The target was a HigA family addiction module antitoxin from Corynebacterium, possibly a single domain of it: MHTPFLAEVFPVGEILAEELNTRGLSLAQLAENTGLTAEFVSEVISGEKELTKESATQIGAALGTSGDMWLNLQDSYLLSKETH

The starting design was a 67-residue minibinder: QEELENLTPEEKRIAVKLIQRFYEKNKESIIKDSARRGGSEENKEKFRQGLELIDRINERMLRRVLQ

This is the structural model for those sequences.
Amino acid sequence: MHTPFLAEVFPVGEILAEELNTRGLSLAQLAENTGLTAEFVSEVISGEKELTKESATQIGAALGTSGDMWLNLQDSYLLSKETH
Amino acid sequence: QEELENLTPEEKRIAVKLIQRFYEKNKESIIKDSARRGGSEENKEKFRQGLELIDRINERMLRRVLQ
């Protein structure tokens, strides 16, 4: 099964952190825009916590994507789910 | 970070197909949301940023798989 390696190579926290850097947004600014705590956002970026459906939705709304995009990046089987 | 250089040609083909499906699905979702919410300037900027993010993710994934 080849789909699990995408989650190993593209951790959702790394993608989120790089996007904040690209946009010039701090952790505090994202937290304010989403209604999440800065601590939670930091823990998602470090990989210590996983996004929930609700937090992924809040992040998606702040960044202009769906929340499902962030959940699918997080899920180690995201692309196999789409084919199953 | 694991190396993707060990992928077989078949594994690369499968990975590229899956990356492309991820890209298409997420762009479609943003376009649908844009159509539903109308064209205020704030919404247009938000959706443009979302499309740019999807493009960057797609480029990153393809680069890692094909390199």

The site combined helices and loops of the target. In the starting model, the binder's second helix lay against target T65, M69, N72, L73 and L79. Its third helix ran across the hydrophobic target residues F10, I15, M69 and W70, and formed salt bridges with the acidic E18 and E19 beside them.

All structures, and all judgments of whether binding rose, fell or held, were computed rather than measured. Each step edited the parent sequence, meaning the best design up to that point.

## Step 1: Position 46

The edit was K to F at position 46, in the binder's third helix, where the lysine rested against target G64. Per the model, binding moved downward relative to the parent sequence. The variant could not be placed reliably on the target, so its contacts were unknown. A rigid ring may have fitted this target loop less easily than a flexible lysine.

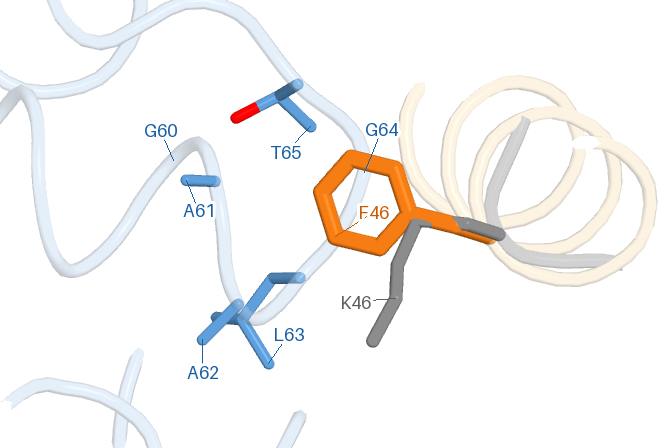
K to F at position 46, laid onto the parent pose near target G64 and T65, with the old side chain gray, the new one orange and target residues blue. These views use one predicted model apiece and draw its polar contacts as dashes; the text counts only contacts that most of the models share.

## Step 2: Position 1

Q to S at position 1 shortened the binder's first residue, which only grazed target V9 and E14. The edit was predicted to preserve affinity, and the parent sequence was kept. Serine still brushed target V9, suggesting that this loose end contributed little with either side chain.

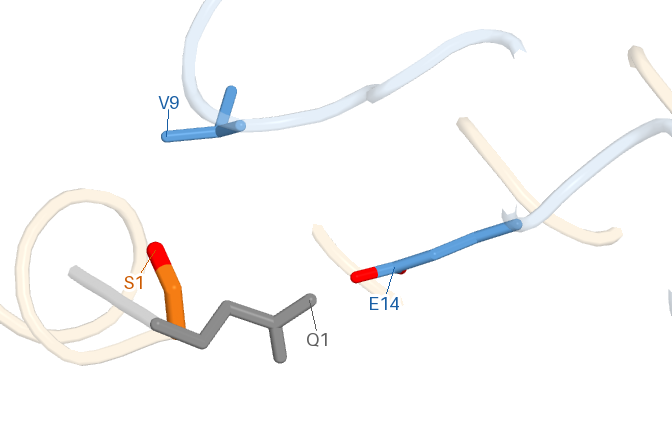
Q to S at position 1, with target V9 and E14.

## Step 3: Position 50

G to L at position 50 added a side chain where the third helix passed lightly over target R23, L63, G64 and T65. What this produced was weaker predicted binding, with no dependable pose. Glycine lets a helix approach another surface closely, and there may have been too little room for leucine.

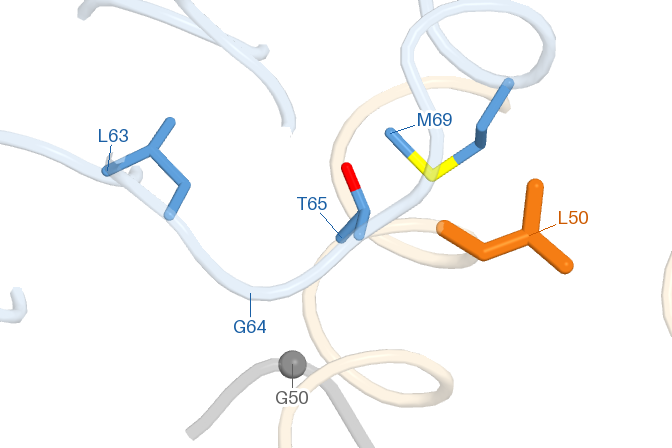
G to L at position 50, overlaid on the parent pose beside target L63, G64, T65 and M69.

## Step 4: Position 53

L to Y at position 53 replaced a third-helix leucine nestled against target E19, T65 and W70. The computed verdict was reduced binding. The model settled on no clear arrangement, but tyrosine's larger, flatter side chain and polar tip plausibly fitted this spot less well.

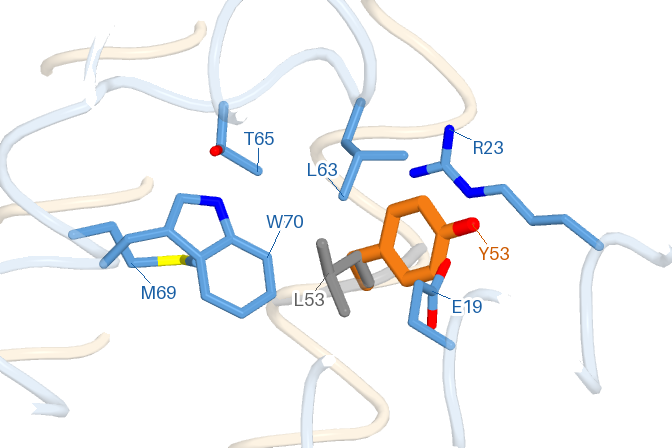
L to Y at position 53, superimposed on the parent pose among target E19, T65 and W70.

## Step 5: Positions 7 and 64

This step paired L to I at position 7 with R to Y at position 64. Binder L7, in a loop, had no lasting target contact, while R64, in the third helix, leaned on target F10. The pair was predicted to render the binder less potent at binding. No trustworthy pose emerged. Position 64 seemed the likelier cause because it touched the target, although neither edit was tested alone.

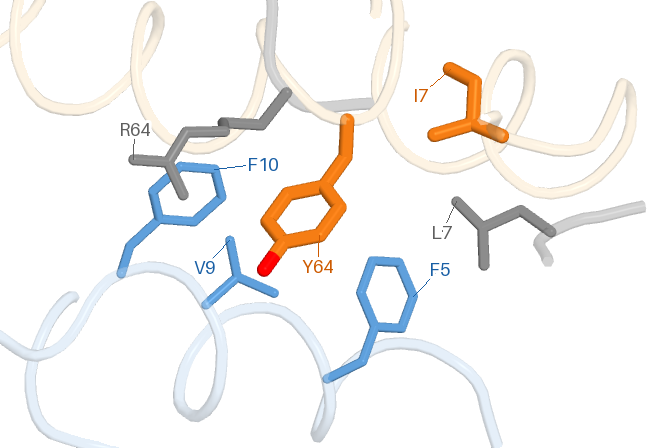
R to Y at position 64 and L to I at position 7, laid onto the parent pose with target F5, V9 and F10.

## Step 6: Positions 18 and 26

The second helix received L to Q at position 18 and N to R at position 26. The leucine had touched target L79, and the asparagine target M69. Modelled binding fell below that of the parent sequence. The variant's placement was uncertain. A long, charged arginine may have been awkward beside the target's methionine, but this step could not separate the edits.

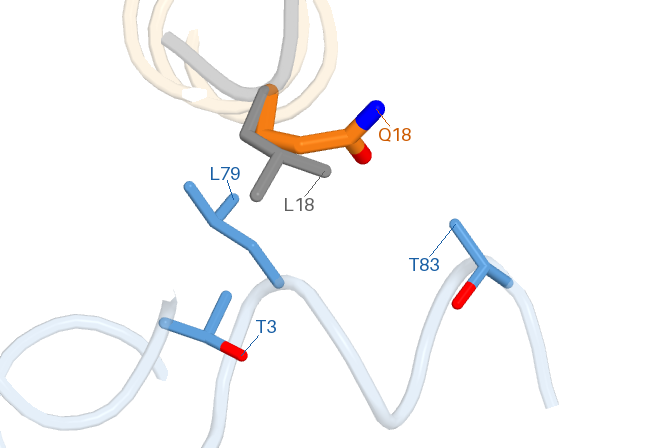
L to Q at position 18, overlaid on the parent pose near target T3, L79 and T83.

## Step 7: Positions 46 and 61

K to T at position 46 and M to A at position 61 shortened two third-helix side chains that had met target G64 and F10, respectively. Together they were predicted to reduce affinity, so the starting design remained the parent sequence. No reliable complex was available to inspect. Lost hydrophobic contact at position 61 or threonine's modest taste for helices could each have contributed.

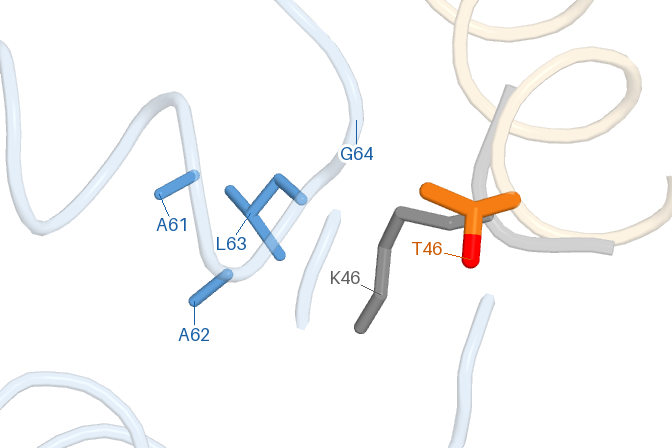
K to T at position 46, shown on the parent pose beside target A61, A62, L63 and G64.

## Step 8: Positions 18 and 60

L to Q at position 18 was combined with R to K at position 60. Binder L18 had lain against target L79, and binder R60 had formed a salt bridge with target E18. What the pair produced was far tighter predicted binding, and this variant became the parent sequence.

The binder shifted on the target. Its Q18 hydrogen-bonded to the backbone of target P4 and L6 and touched F5, while its K60 lay against target F10 and bridged to both E14 and E18. Binder E11 and I19 gained contacts with target L6 and A7, and binder R64 paired with target E8. Binder L4 and M61 left target V9 and F10, and binder R56 was no longer close to the similarly charged target R23.

Glutamine's amide can bond to an exposed loop backbone as leucine cannot, and lysine appeared well placed between two acids. Both probably helped, though their shares were unresolved.

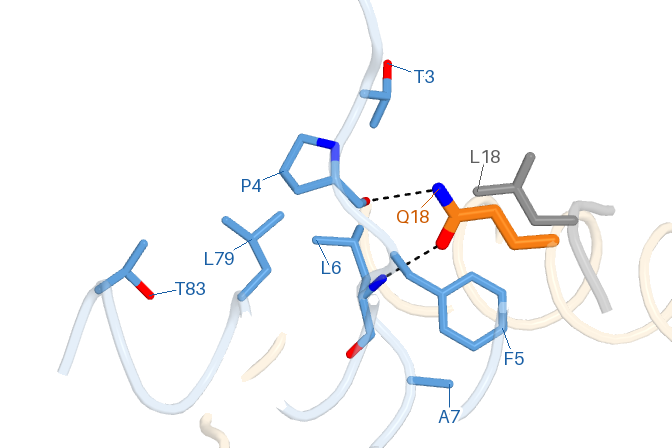
L to Q at position 18, with target P4, F5, L6, A7 and L79.

## Step 9: Positions 14 and 60

I to R at position 14 came with K to R at position 60. Binder I14, in the second helix, had touched target L6, while K60 had engaged target F10, E14 and E18. The model's verdict was reduced binding, and neither edit was kept.

In a shifted pose, binder R14 found no steady partner, and R60 retained only target E18. Binder Q18 lost its bond to target P4, and binder E11 and I19 left target L6 and A7. New contacts, including a salt bridge from binder R64 to target E14, apparently did not compensate. Either edit could have loosened the hold on this loop.

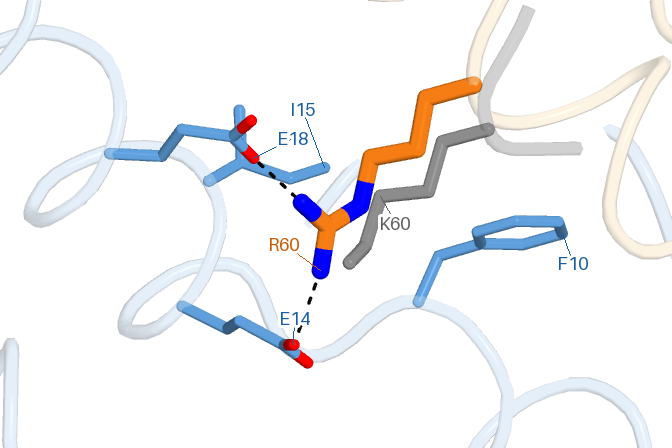
K to R at position 60, with target F10, E14, I15 and E18.

## Step 10: Position 49

Q to D at position 49 replaced a third-helix glutamine that lay against target R23 and hydrogen-bonded to it. In the model, this left the binder neither more nor less potent at binding, and the parent sequence stood. The shorter aspartate only skimmed target R23 and L63. The hydrogen bond may have been dispensable, or offset by new packing of binder L53 and K60 against target M69 and I15.

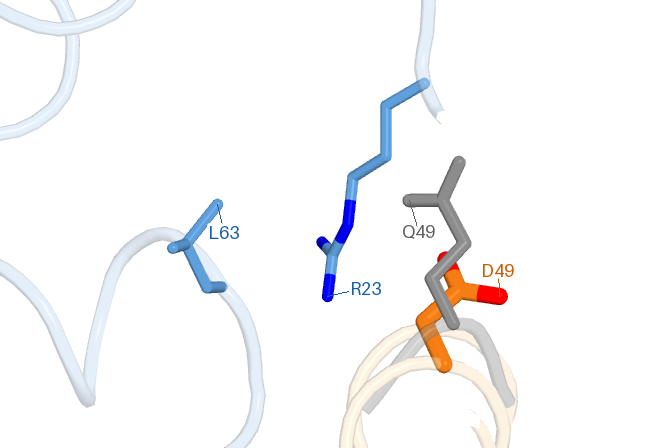
Q to D at position 49, with target R23 and L63.

## Step 11: Positions 8 and 53

T to S at position 8 accompanied L to K at position 53. Binder T8 sat in a loop without a steady target partner, whereas L53 pressed against target E19 and W70. Per the model, binding moved sharply downward, and no pose was convincing. The cost of burying a charge beside the target's tryptophan was a likely reason, although the loop edit could not be excluded.

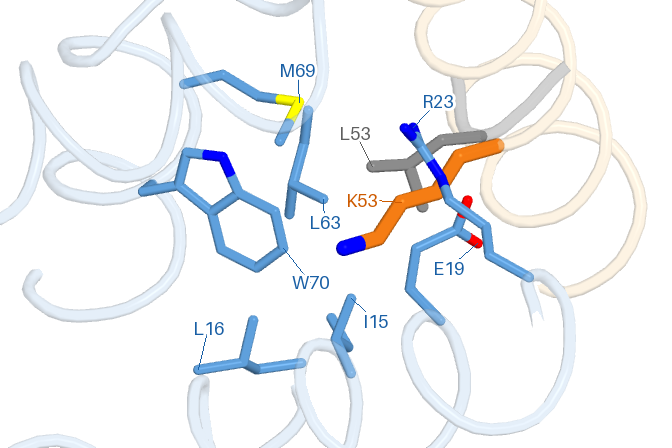
L to K at position 53, laid onto the parent pose among target E19, R23, M69 and W70.

## Step 12: Positions 1 and 53

Q to S at position 1 was joined by L to H at position 53. The glutamine had faintly touched target E8, and the leucine had sat against target E19 and W70. These edits were predicted to reduce affinity greatly. The binder could not be positioned with confidence. Since the serine had been neutral in the starting design, suspicion fell on histidine's polar ring.

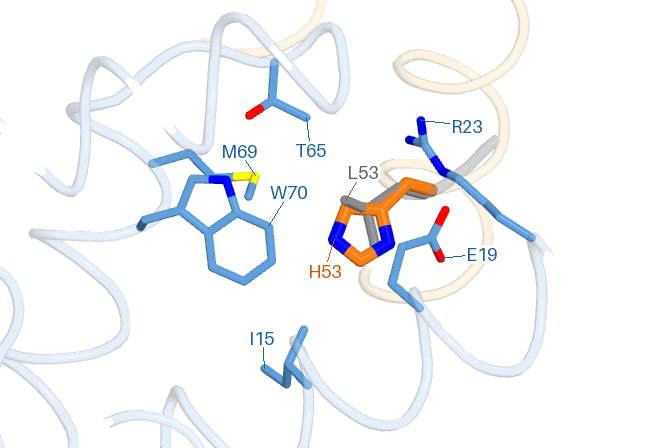
L to H at position 53, overlaid on the parent pose near target I15, E19 and W70.

## Step 13: Position 60

K to Y at position 60 exchanged the lysine that contacted target F10, E14 and E18 for an uncharged aromatic residue. The result was weaker computed binding. Tyrosine packed against target F10 and I15 and hydrogen-bonded to E14, but both salt bridges were gone. The pose also shifted, breaking the bond from binder Q18 to target P4 and returning binder R56 to the vicinity of target R23. Extra packing seemed a poor substitute for a well-placed positive charge.

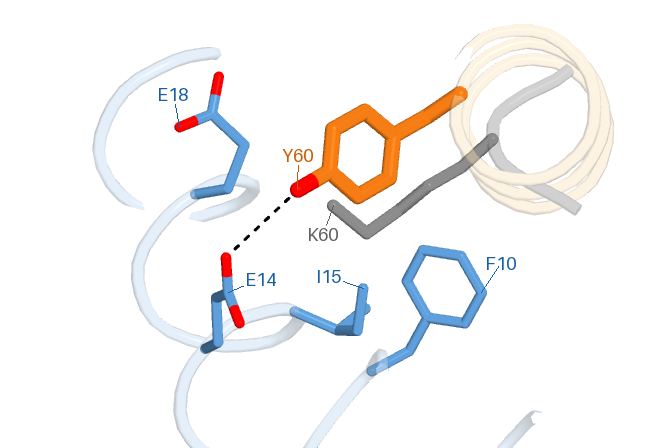
K to Y at position 60, with target F10, E14, I15 and E18.

## Step 14: Position 53

L to N at position 53 put a polar side chain of roughly similar size where leucine had met target E19 and W70. The predicted verdict was greatly reduced binding, with no credible pose. This edit stood alone and added no bulk, so it suggested that leucine's hydrophobic character mattered, perhaps along with its stronger tendency to form a helix.

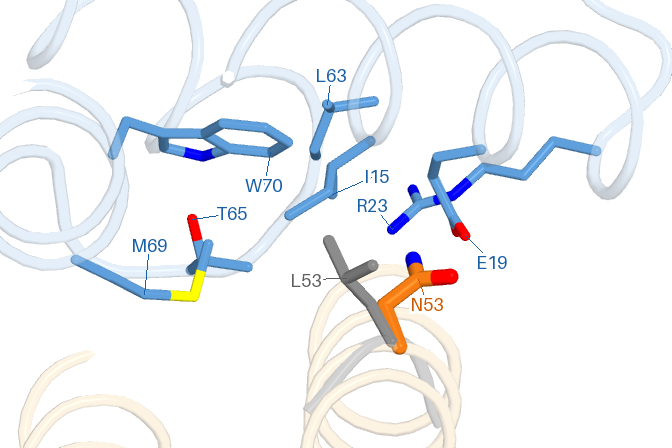
L to N at position 53, superimposed on the parent pose beside target E19, M69 and W70.

## Step 15: Positions 53 and 64

L to K at position 53 was paired with R to Q at position 64. Binder L53 had contacted target E19 and W70, and binder R64 had formed a salt bridge with target E8. The edits were predicted to render the binder far less potent at binding. The model offered no firm placement. The drop resembled those of other polar replacements at position 53, so the cost of removing the arginine's charge remained unknown.

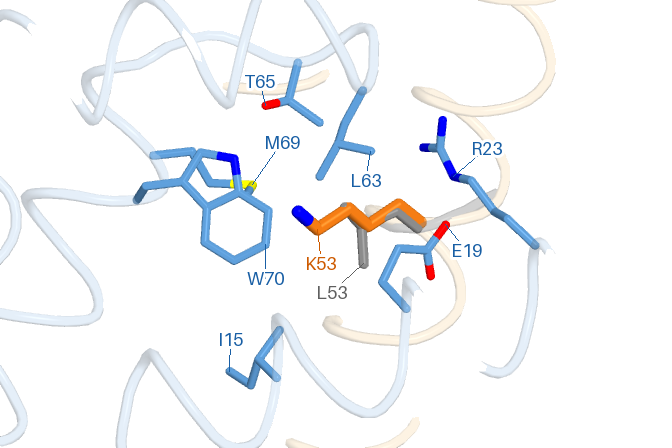
L to K at position 53, shown on the parent pose with target I15, E19, R23 and W70.

## Step 16: Position 22

F to L at position 22 changed a second-helix residue whose ring had rested on target L73. Per the model, binding moved strongly upward, and the variant became the parent sequence. Leucine lay against target N72 instead, and binder K25 gained a contact with that same residue. The smaller hydrophobic side chain may have let the two helices settle together more comfortably, though these modest contact changes did not fully explain so large a gain.

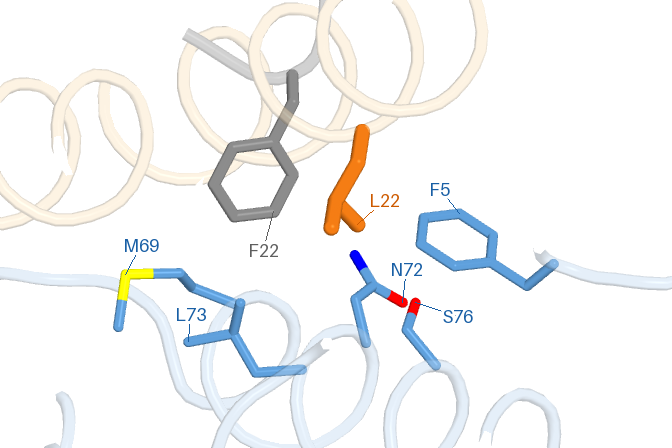
F to L at position 22, with target F5, M69, N72, L73 and S76.

## Step 17: Positions 33 and 54

D to E at position 33, in the second helix, came with I to L at position 54, in the third. The old residues had touched target S66 and M69, respectively. The pair was predicted to enhance affinity, and both edits entered the parent sequence.

Each new residue kept its predecessor's partner. Binder F47 now reached target G64, and target M69 gained contact with binder L53 while losing it with binder I30. A subtly better fit was one possible reason. Another was that glutamate and leucine favor helices more than aspartate and isoleucine do. Neither edit could be credited alone.

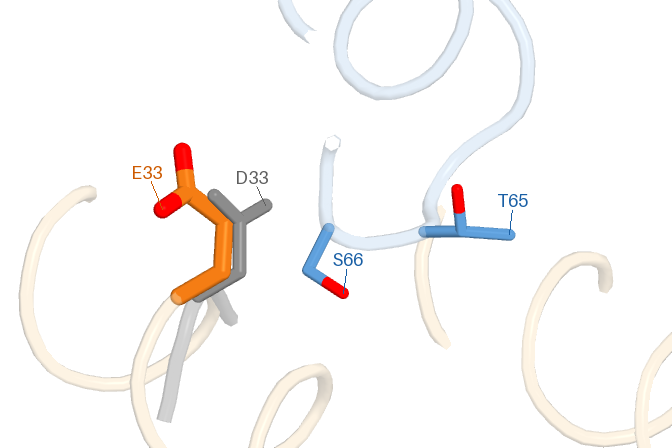
D to E at position 33, with target T65 and S66.

## Step 18: Positions 7 and 57

L to V at position 7 and I to V at position 57 trimmed two side chains. Binder L7 had grazed target L6, while I57, in the third helix, had lain against target I15 and L73. What they produced was essentially unaltered predicted binding, and they were not carried forward. Binder V7 had no steady partner, V57 kept only target I15, and binder M61 lost touch with target F5. The remaining hydrophobic packing apparently sufficed.

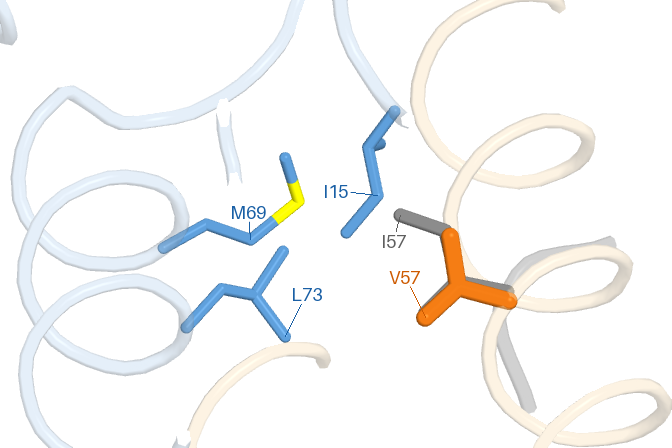
I to V at position 57, with target I15, M69 and L73.

## Step 19: Positions 43 and 49

The third helix received N to T at position 43 and Q to E at position 49. The asparagine had made no lasting target contact, and the glutamine had leaned on target R23. The computed verdict was about unchanged binding, so the parent sequence was retained.

Binder T43 remained unengaged, while E49 formed a salt bridge with target R23. Elsewhere, binder E11, I14 and A15 left target L6, with the first two meeting target L79, and binder L4 reached target V9. These exchanges may have cancelled out, and a salt bridge often adds little when both charges can interact with water instead.

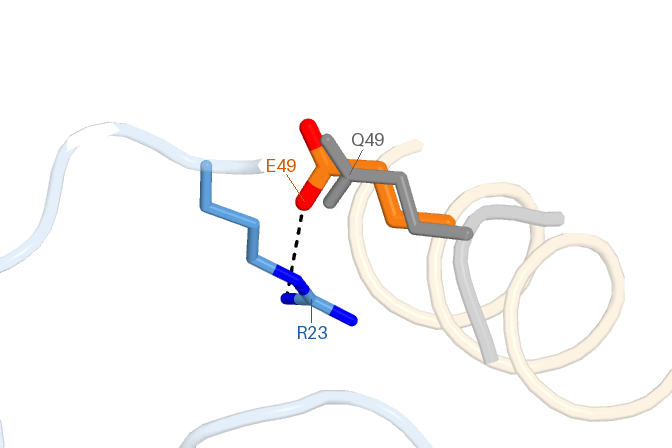
Q to E at position 49, with target R23.

## The resulting design and the target's preferences

The best design overall came from step 17: QEELENLTPEEKRIAVKQIQRLYEKNKESIIKESARRGGSEENKEKFRQGLELLDRINEKMLRRVLQ

It carried L to Q at position 18, F to L at position 22, D to E at position 33, I to L at position 54 and R to K at position 60. Its predicted binding was far better than that of the starting design, and its interface was modelled with confidence.

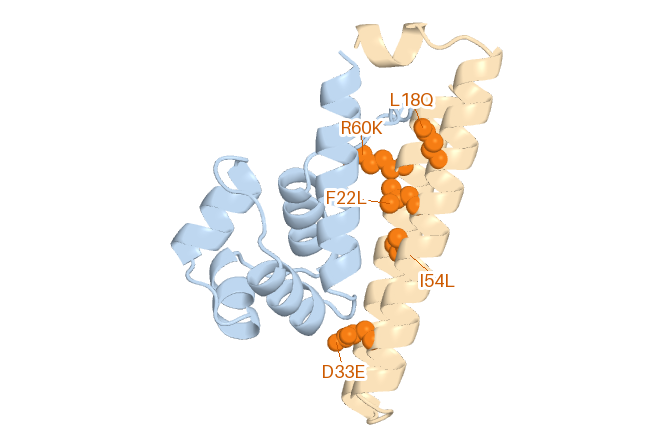
The whole final complex, with the target pale blue, the binder pale orange and the side chains that differ from the start as orange spheres.

The predictions favored a third helix with a nonpolar center. Binder L53, L54 and I57 together covered target I15, M69, W70 and L73. Leucine outranked every replacement tried at position 53, whereas position 57 tolerated valine. Next to this patch, positive side chains suited the target's acids: binder R56 paired with target E19, K60 with target E14 and E18, and R64 with target E8. Lysine was the favored choice at position 60, although it was compared with arginine only alongside other edits.

On the second helix, the predictions favored leucine over phenylalanine at position 22, the one large gain traced to a single edit. They also favored glutamine at position 18, bonded to the backbone of target P4 and L6, when it came with binder K60. Binder E33 and L54 were likewise favored as a pair, while positions 1 and 49 appeared indifferent to the replacements tried.

The choices to avoid, by these predictions, were polar, charged or aromatic residues at binder position 53, a bulky leucine in place of G50, and aromatic rings in place of K46 or K60. In the models, this target preferred moderately sized aliphatic side chains on its hydrophobic patch, positive charges beside its glutamates, and a hydrogen-bonding partner for its N-terminal loop.